# Fitting a nanobody around a loop phenylalanine

A phenylalanine on a surface loop of the target, a Surface-adhesin protein E-like domain-containing protein from Burkholderiaceae, sat among side chains from a nanobody's framework and all three of its binding loops (CDRs). The structures and binding effects described here were all predicted by computation, and none was measured.

Target sequence: MMKTRLKLLITCLFTLSSSFAFGAWDELGSNEFITVLIDKSSIKKSGDKVQVLSMLDLKKPGVEPKTKSPVNSIIGLNEYHCGQVQYRPLEVKFMSGKRGTGKVVEDIKTPDSSFEAIASGDWPAGVYNLACRPN

Starting nanobody: QVQLVESGGALVQPGGSLRLSCAASGFSVSSGDMSWYRQAPGKEREWVAAIFIGTRIVSYEDSVKGRFTISRDDARNTVYLQMNSLKPEDTAVYYCARLTWKDSGGGKYWGQGTQVTVSS

In silico complex, binder last:
Amino acid sequence: MMKTRLKLLITCLFTLSSSFAFGAWDELGSNEFITVLIDKSSIKKSGDKVQVLSMLDLKKPGVEPKTKSPVNSIIGLNEYHCGQVQYRPLEVKFMSGKRGTGKVVEDIKTPDSSFEAIASGDWPAGVYNLACRPN
Amino acid sequence: QVQLVESGGALVQPGGSLRLSCAASGFSVSSGDMSWYRQAPGKEREWVAAIFIGTRIVSYEDSVKGRFTISRDDARNTVYLQMNSLKPEDTAVYYCARLTWKDSGGGKYWGQGTQVTVSS
Repeated sequence: MMKTRLKLLITCLFTLSSSFAFGAWDELGSNEFITVLIDKSSIKKSGDKVQVLSMLDLKKPGVEPKTKSPVNSIIGLNEYHCGQVQYRPLEVKFMSGKRGTGKVVEDIKTPDSSFEAIASGDWPAGVYNLACRPN
Repeated sequence: QVQLVESGGALVQPGGSLRLSCAASGFSVSSGDMSWYRQAPGKEREWVAAIFIGTRIVSYEDSVKGRFTISRDDARNTVYLQMNSLKPEDTAVYYCARLTWKDSGGGKYWGQGTQVTVSS
């Protein structure tokens, strides 16, 4: 009787904690290979540009080919030029686990990267459509 | 217009090697998910390998791990599949594919395929 009630309370608290932790990343969509997620709280607008964190969560086991290290999610800080429909990477982290967990396998910073066109049907288009919307 | 053209398929003996090429136009191979599929006679088309969106991160179907290597040459806008230690079971038409997003009117763009035959 007492043990059963205590297990139920612990289960409820654990469930609520899991829900709050998961709410940091919103899914935008997926294909056969990746799920794209955005951190809406990371959106920072400055004129016609916006910076935002996004994540590619891999549906297939990923490997960095030189080191053979497992990579199962990729977190990017990207800058979008909303008027020109372009983006550029500022920082990319390769994570060993899914959903941004595990070790940082590689951290690549590119503060002087050039803007690239966002191709129709590619994952940055979904992030652009959300991050470049009026508030 | 998106186009994919595969080449390099041939007849080889078991244990042999081939390199397949996929020349892309109408998009940059660095900005999309690129993959190889194969279809053996009388079977469904199956996934073989992928290189993920603008990165060097790769993945392989279990039966080809350690034998096949996918790579990308951004300057030539071309994706490669290096196939070593070929087996009769690798006999198939090999297709290059570009994957699109579901929300973007998604699907796969396919090339015409290239025939690989591994025969003793």

Numbering runs sequentially along each chain, without an antibody scheme. That phenylalanine was Phe33. Nearby, the nanobody's CDR2 lay along the target strand carrying Val63 and Glu64, while CDR3 reached Gly121 and the helical Trp123.

## Trial 1: A50L, T55F and V58Y

Together, A50L, T55F and V58Y were expected to hurt binding and were dropped. In CDR2, Leu50 still met target Phe33, Phe55 reached beyond Phe94 to target Leu56, Ile74 and Val92, and Tyr58 added target Pro65. However, binder Ser35 lost Phe33 and binder Ile57 lost Val63, so the extra bulk may have unsettled its neighbors.

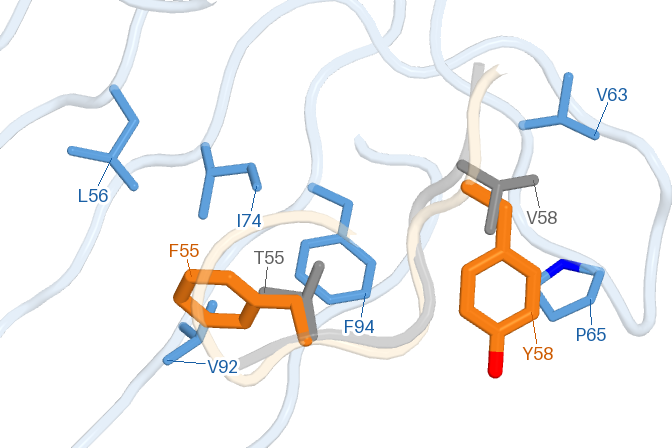
V58Y and T55F near target Val63, Pro65 and Phe94, with old side chains in gray, new ones in orange and target residues in blue. Only one of the repeated predictions is pictured each time, with dashes for its possible hydrogen bonds; only those that persist from model to model count as bonds in the text.

## Trial 2: I53L, I57T and S59R

The calculation strongly disfavored I53L, I57T and S59R, leaving the start in place. Binder Ile53 had touched target Leu56 and Trp123, Ile57 had rested against target Val63, Val71 and Phe94, and Ser59 had hydrogen-bonded to the target backbone at Pro61. The variant could not be placed reliably, so there were no new contacts to explain the result.

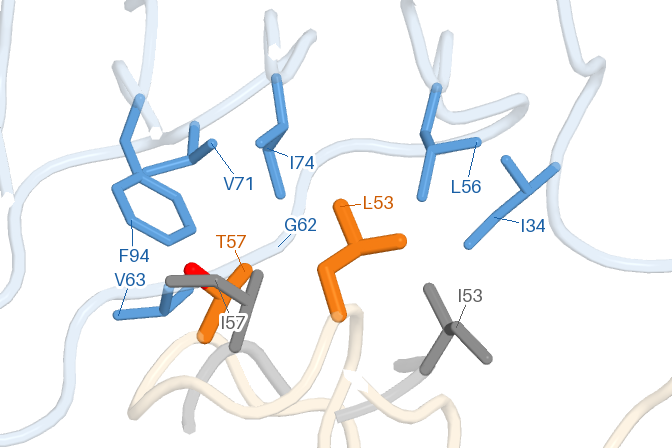
I57T and I53L with target Leu56, Val63, Val71 and Phe94.

## Trial 3: W101V

W101V was expected to help, and it gave the best design so far. In CDR3, valine gave up the tryptophan's contacts with target Ile34 and Asp122 but kept Gly29, Ser30, Val36, Trp123 and the backbone hydrogen bond to Gly121. Binder Lys102 and Ser104 gained backbone bonds to target Ser30 and Gly121, respectively. The smaller side chain probably let the loop settle closer.

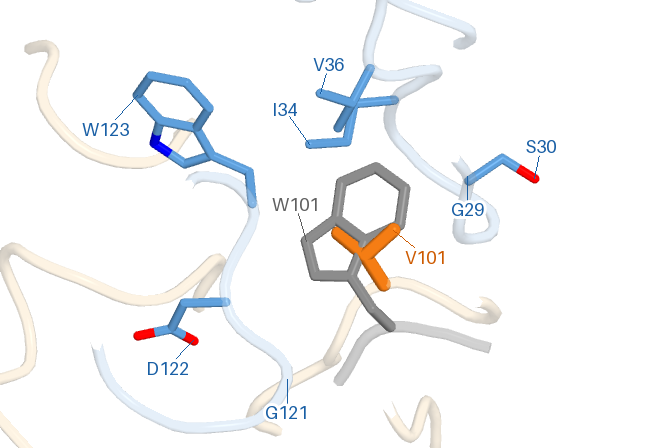
W101V among target Ser30, Val36, Gly121 and Trp123.

## Trial 4: D33H, R56N and V101I

D33H, R56N and V101I made little predicted difference and were not kept. Binder His33 traded a hydrogen bond to target Asn31 for contact with Phe33. Asn56 lacked the arginine's salt bridges to target Glu64 and Glu106, while Ile101 added target Ile34. Gains and losses may have canceled.

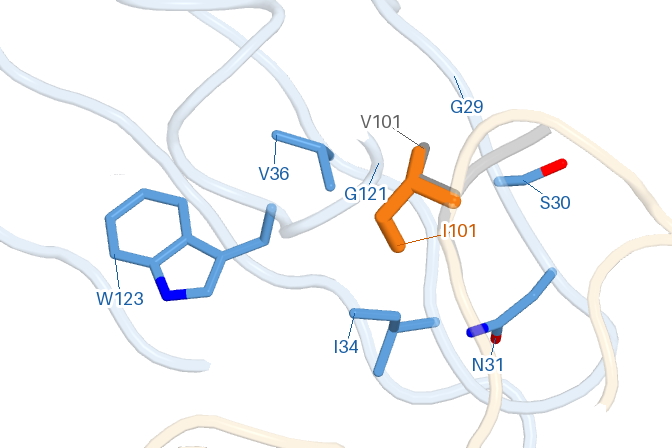
V101I beside target Ile34, Val36 and Trp123.

## Trial 5: R56H, K102S and D103K

The calculation favored R56H, K102S and D103K, and all three joined W101V in the best design so far. Binder His56 replaced the salt bridges to target Glu64 and Glu106 with hydrogen bonds and touched Phe94 instead of Pro65. Its polar ring may suit this border between acidic and aromatic surfaces, although no change was tested alone.

In CDR3, Ser102 kept the backbone bond to target Ser30, and Lys103 only grazed target Gly29, which the aspartate had touched. Binder Gly106 gained a backbone bond to Ser30 as Ser104 lost its bond to Gly121.

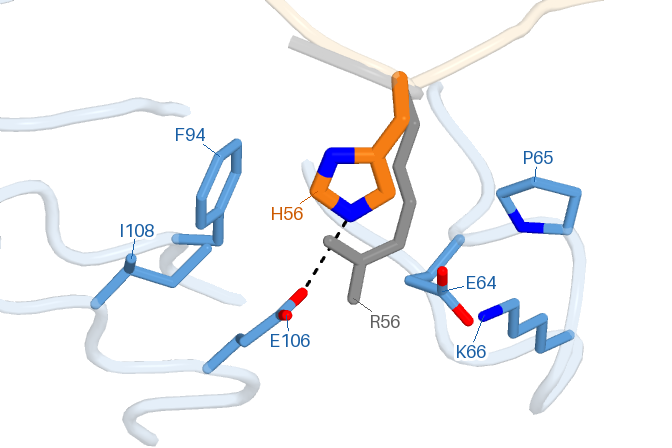
R56H with target Glu64, Phe94 and Glu106.

## Trial 6: I57F, L99Y and K103N

I57F, L99Y and K103N were expected to hurt considerably and were set aside. Binder Phe57 kept most of the isoleucine's partners but lost target Gly62, and neighboring His56 lost its bond to target Glu106. Tyr99 added a hydrogen bond to target Glu32, while Asn103 stayed peripheral. Crowding by either new ring was a possible cause.

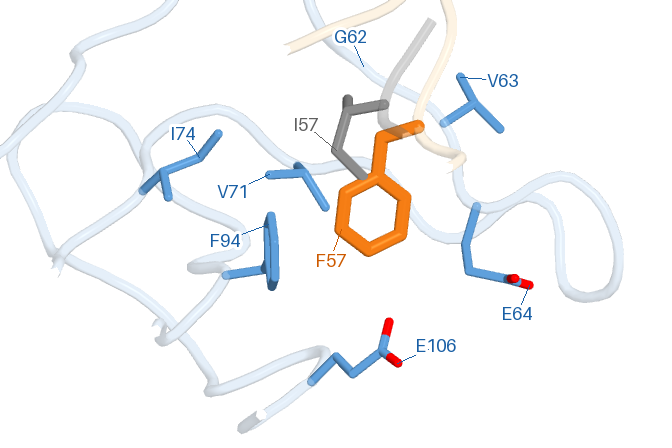
I57F against target Val63, Val71 and Phe94.

## Trial 7: F52E, T100N and V101S

With F52E, T100N and V101S, predicted binding stayed about level, so none was adopted. Binder Glu52 left target Ile34, Leu58 and Lys60, kept Phe33 and hydrogen-bonded to Trp123. Asn100 preserved the threonine's contacts, and Ser101 lost some packing but bonded to the backbone of target Trp123. The nanobody shifted, taking its Ser35, Tyr37 and Trp47 off Phe33, a loss the new polar contacts may have offset.

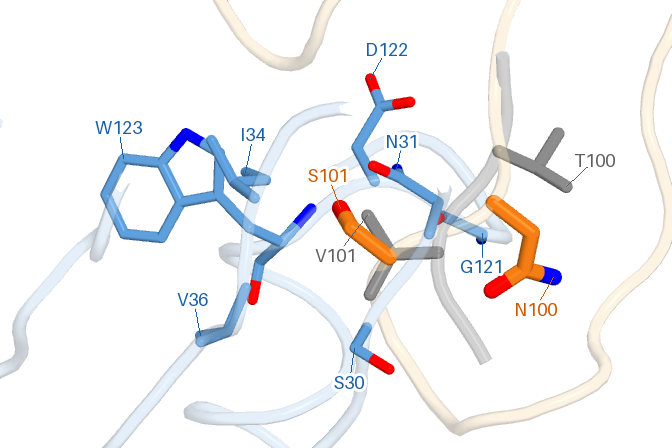
V101S and T100N near target Asn31, Gly121 and Trp123.

## Trial 8: I57D

On its own, I57D was strongly disfavored by the calculation and was discarded. The isoleucine had touched target Gly62, Val63, Glu64, Val71 and Phe94, whereas aspartate retained only Gly62. A carboxylate is costly to bury, and it probably suited neither this greasy patch nor the negative charge of Glu64.

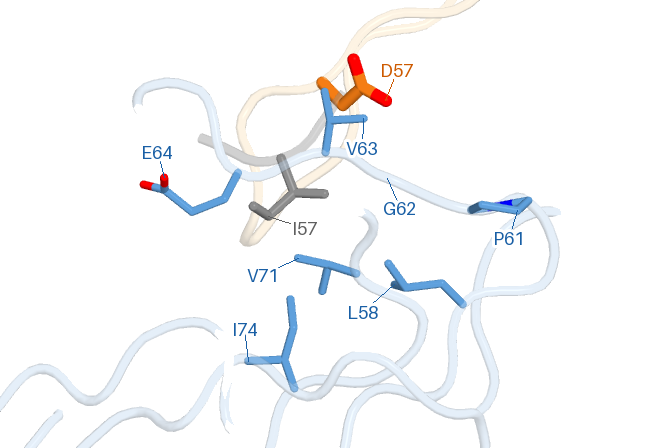
I57D with target Gly62, Val63, Glu64 and Val71.

## Trial 9: S102Y

S102Y was expected neither to help nor to hurt, and serine stayed. The tyrosine spread across target Leu28, Gly29 and the region around Trp123, bonding to the backbone at Gly121 and Trp123. But binder positions 102 and 106 both lost their backbone bonds to target Ser30, apparently exchanging one arrangement for a comparable one.

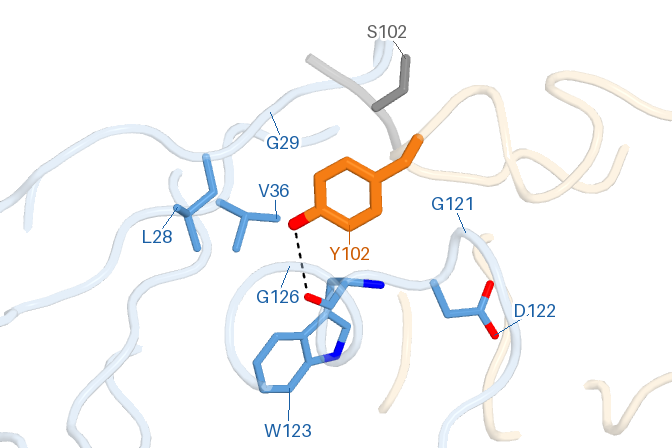
S102Y among target Leu28, Gly121 and Trp123.

## Trial 10: I53Y

The calculation was indifferent to I53Y, which was not retained. Where isoleucine had touched target Trp123, tyrosine also reached Asp122 and Pro124, while binder Phe52 lost target Lys60. Covering more surface here brought no evident benefit.

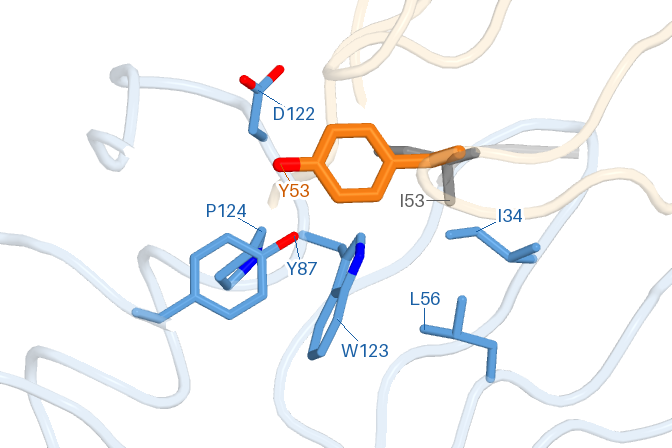
I53Y beside target Asp122, Trp123 and Pro124.

## Trial 11: T55S, S59D and G106A

T55S, S59D and G106A were expected to hurt badly and went no further. Lacking threonine's methyl group, binder Ser55 lost target Ile74. Asp59 gave up the hydrogen bond to target Pro61, and Ala106 exchanged the backbone bond to target Ser30 for contact with Asn31. Loosening CDR2 and CDR3 at once may explain the large penalty.

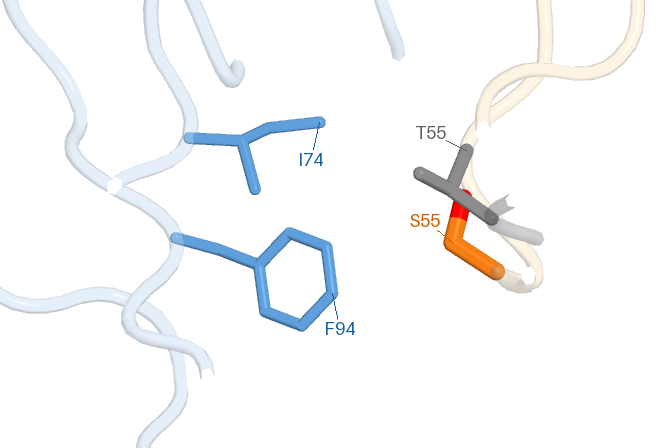
T55S with target Ile74 and Phe94.

## Trial 12: F52W

F52W was heavily disfavored by the calculation, so phenylalanine remained. That ring had touched target Phe33, Ile34, Leu58 and Lys60, but tryptophan kept only Ile34 and Leu58. The larger indole presumably could not fit against Phe33 in the same way.

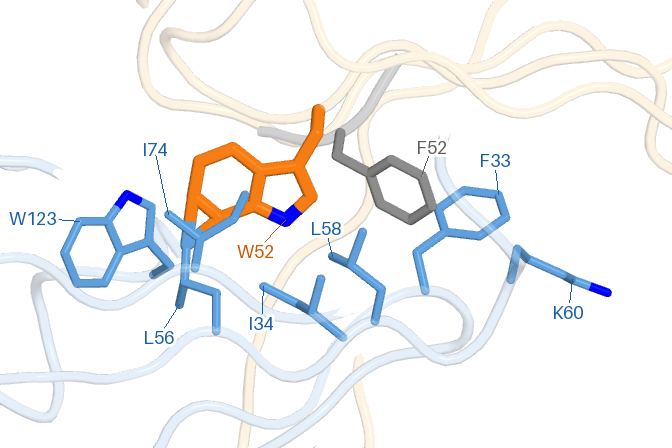
F52W near target Phe33, Ile34, Leu58 and Lys60.

## Trial 13: S31F, H56D and S102I

The combination of S31F, H56D and S102I was expected to hurt and was dropped. In CDR1, Phe31 found target Tyr87 and Glu116, while in CDR3, Ile102 kept the backbone bond to target Ser30. Binder Asp56 lost target Glu64, Glu106 and Phe94, touching only Pro65. Repulsion from the glutamates was a plausible cause, though not an isolated one.

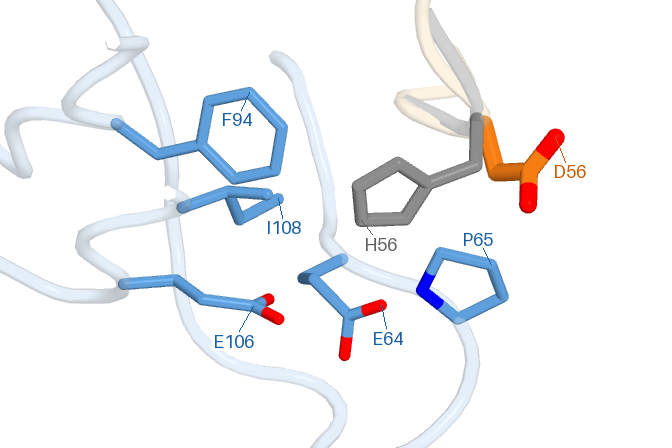
H56D with target Glu64, Pro65 and Glu106.

## Trial 14: S31T

S31T left predicted binding essentially unchanged and was not carried forward. Serine had only brushed target Asp122, and threonine merely skimmed Glu116, Asp122 and Trp123, so its extra methyl seemed to have little to do.

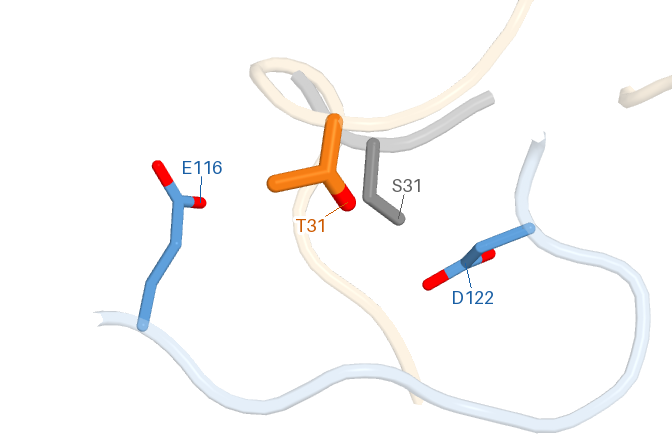
S31T near target Glu116 and Asp122.

## Trial 15: S102N

S102N was neutral in the calculation, and the best design so far stood. Asparagine made the same bond to target Ser30 as serine. Because that bond joined two backbones, the side chain probably mattered little.

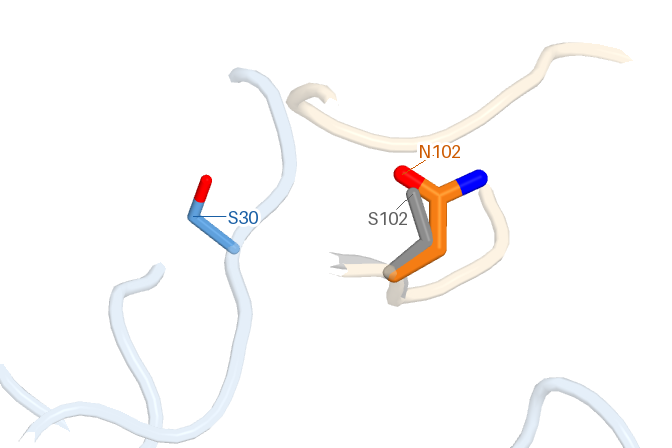
S102N beside target Ser30.

## Trial 16: I53G

I53G was expected to help and was kept. Glycine gave up the isoleucine's packing against target Trp123, leaving only glancing contact there and at Leu56, while binder Ser31 gained a hydrogen bond to target Asp122. The contacts did not fully explain the gain, though glycine's backbone freedom may have eased the fit of CDR2.

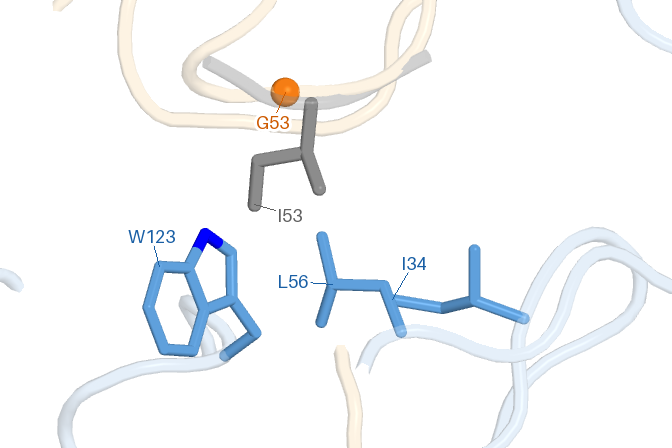
I53G with target Ile34, Leu56 and Trp123.

## What this target wants from a binder

The best design overall carried I53G, R56H, W101V, K102S and D103K. The calculation strongly favored it over the start, and its interface was predicted with confidence.

Final nanobody: QVQLVESGGALVQPGGSLRLSCAASGFSVSSGDMSWYRQAPGKEREWVAAIFGGTHIVSYEDSVKGRFTISRDDARNTVYLQMNSLKPEDTAVYYCARLTVSKSGGGKYWGQGTQVTVSS

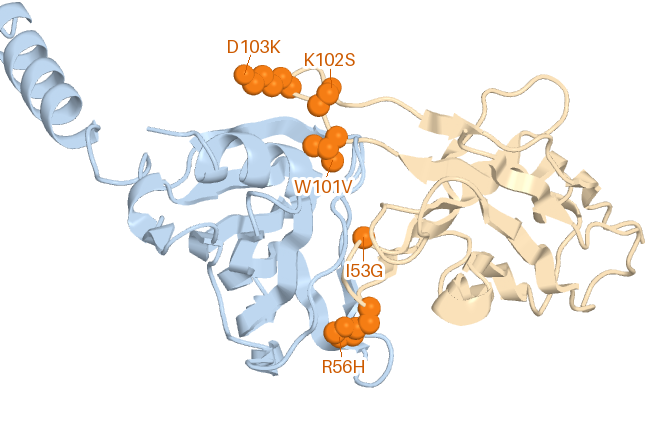
The whole final complex, with the target in pale blue, the binder in pale orange and side chains that differ from the start as orange spheres.

The predictions favored enclosing target Phe33 with binder Ser35, Tyr37, Trp47, Ala50, Phe52 and Leu99. In CDR2, they favored hydrophobic Ile57 against target Val63, Val71 and Phe94, with Thr55 nearby and Val58 and Ser59 bonding to the target backbone. Glycine was preferred at binder position 53, and histidine at 56, selected alongside other changes, faced the target's glutamates.

In CDR3, they favored compact valine over tryptophan at 101, with backbone bonds to target Ser30 and Gly121. Binder Arg98 and Lys108 supplied positive partners for target Asp122 and Glu32, and position 102 tolerated varied side chains.

The clearest things to avoid were aspartate at binder position 57 and tryptophan at 52. Acids at 56 and 59 were also suspect, though they appeared only in combinations. Larger side chains often touched more of the target without improving predicted binding.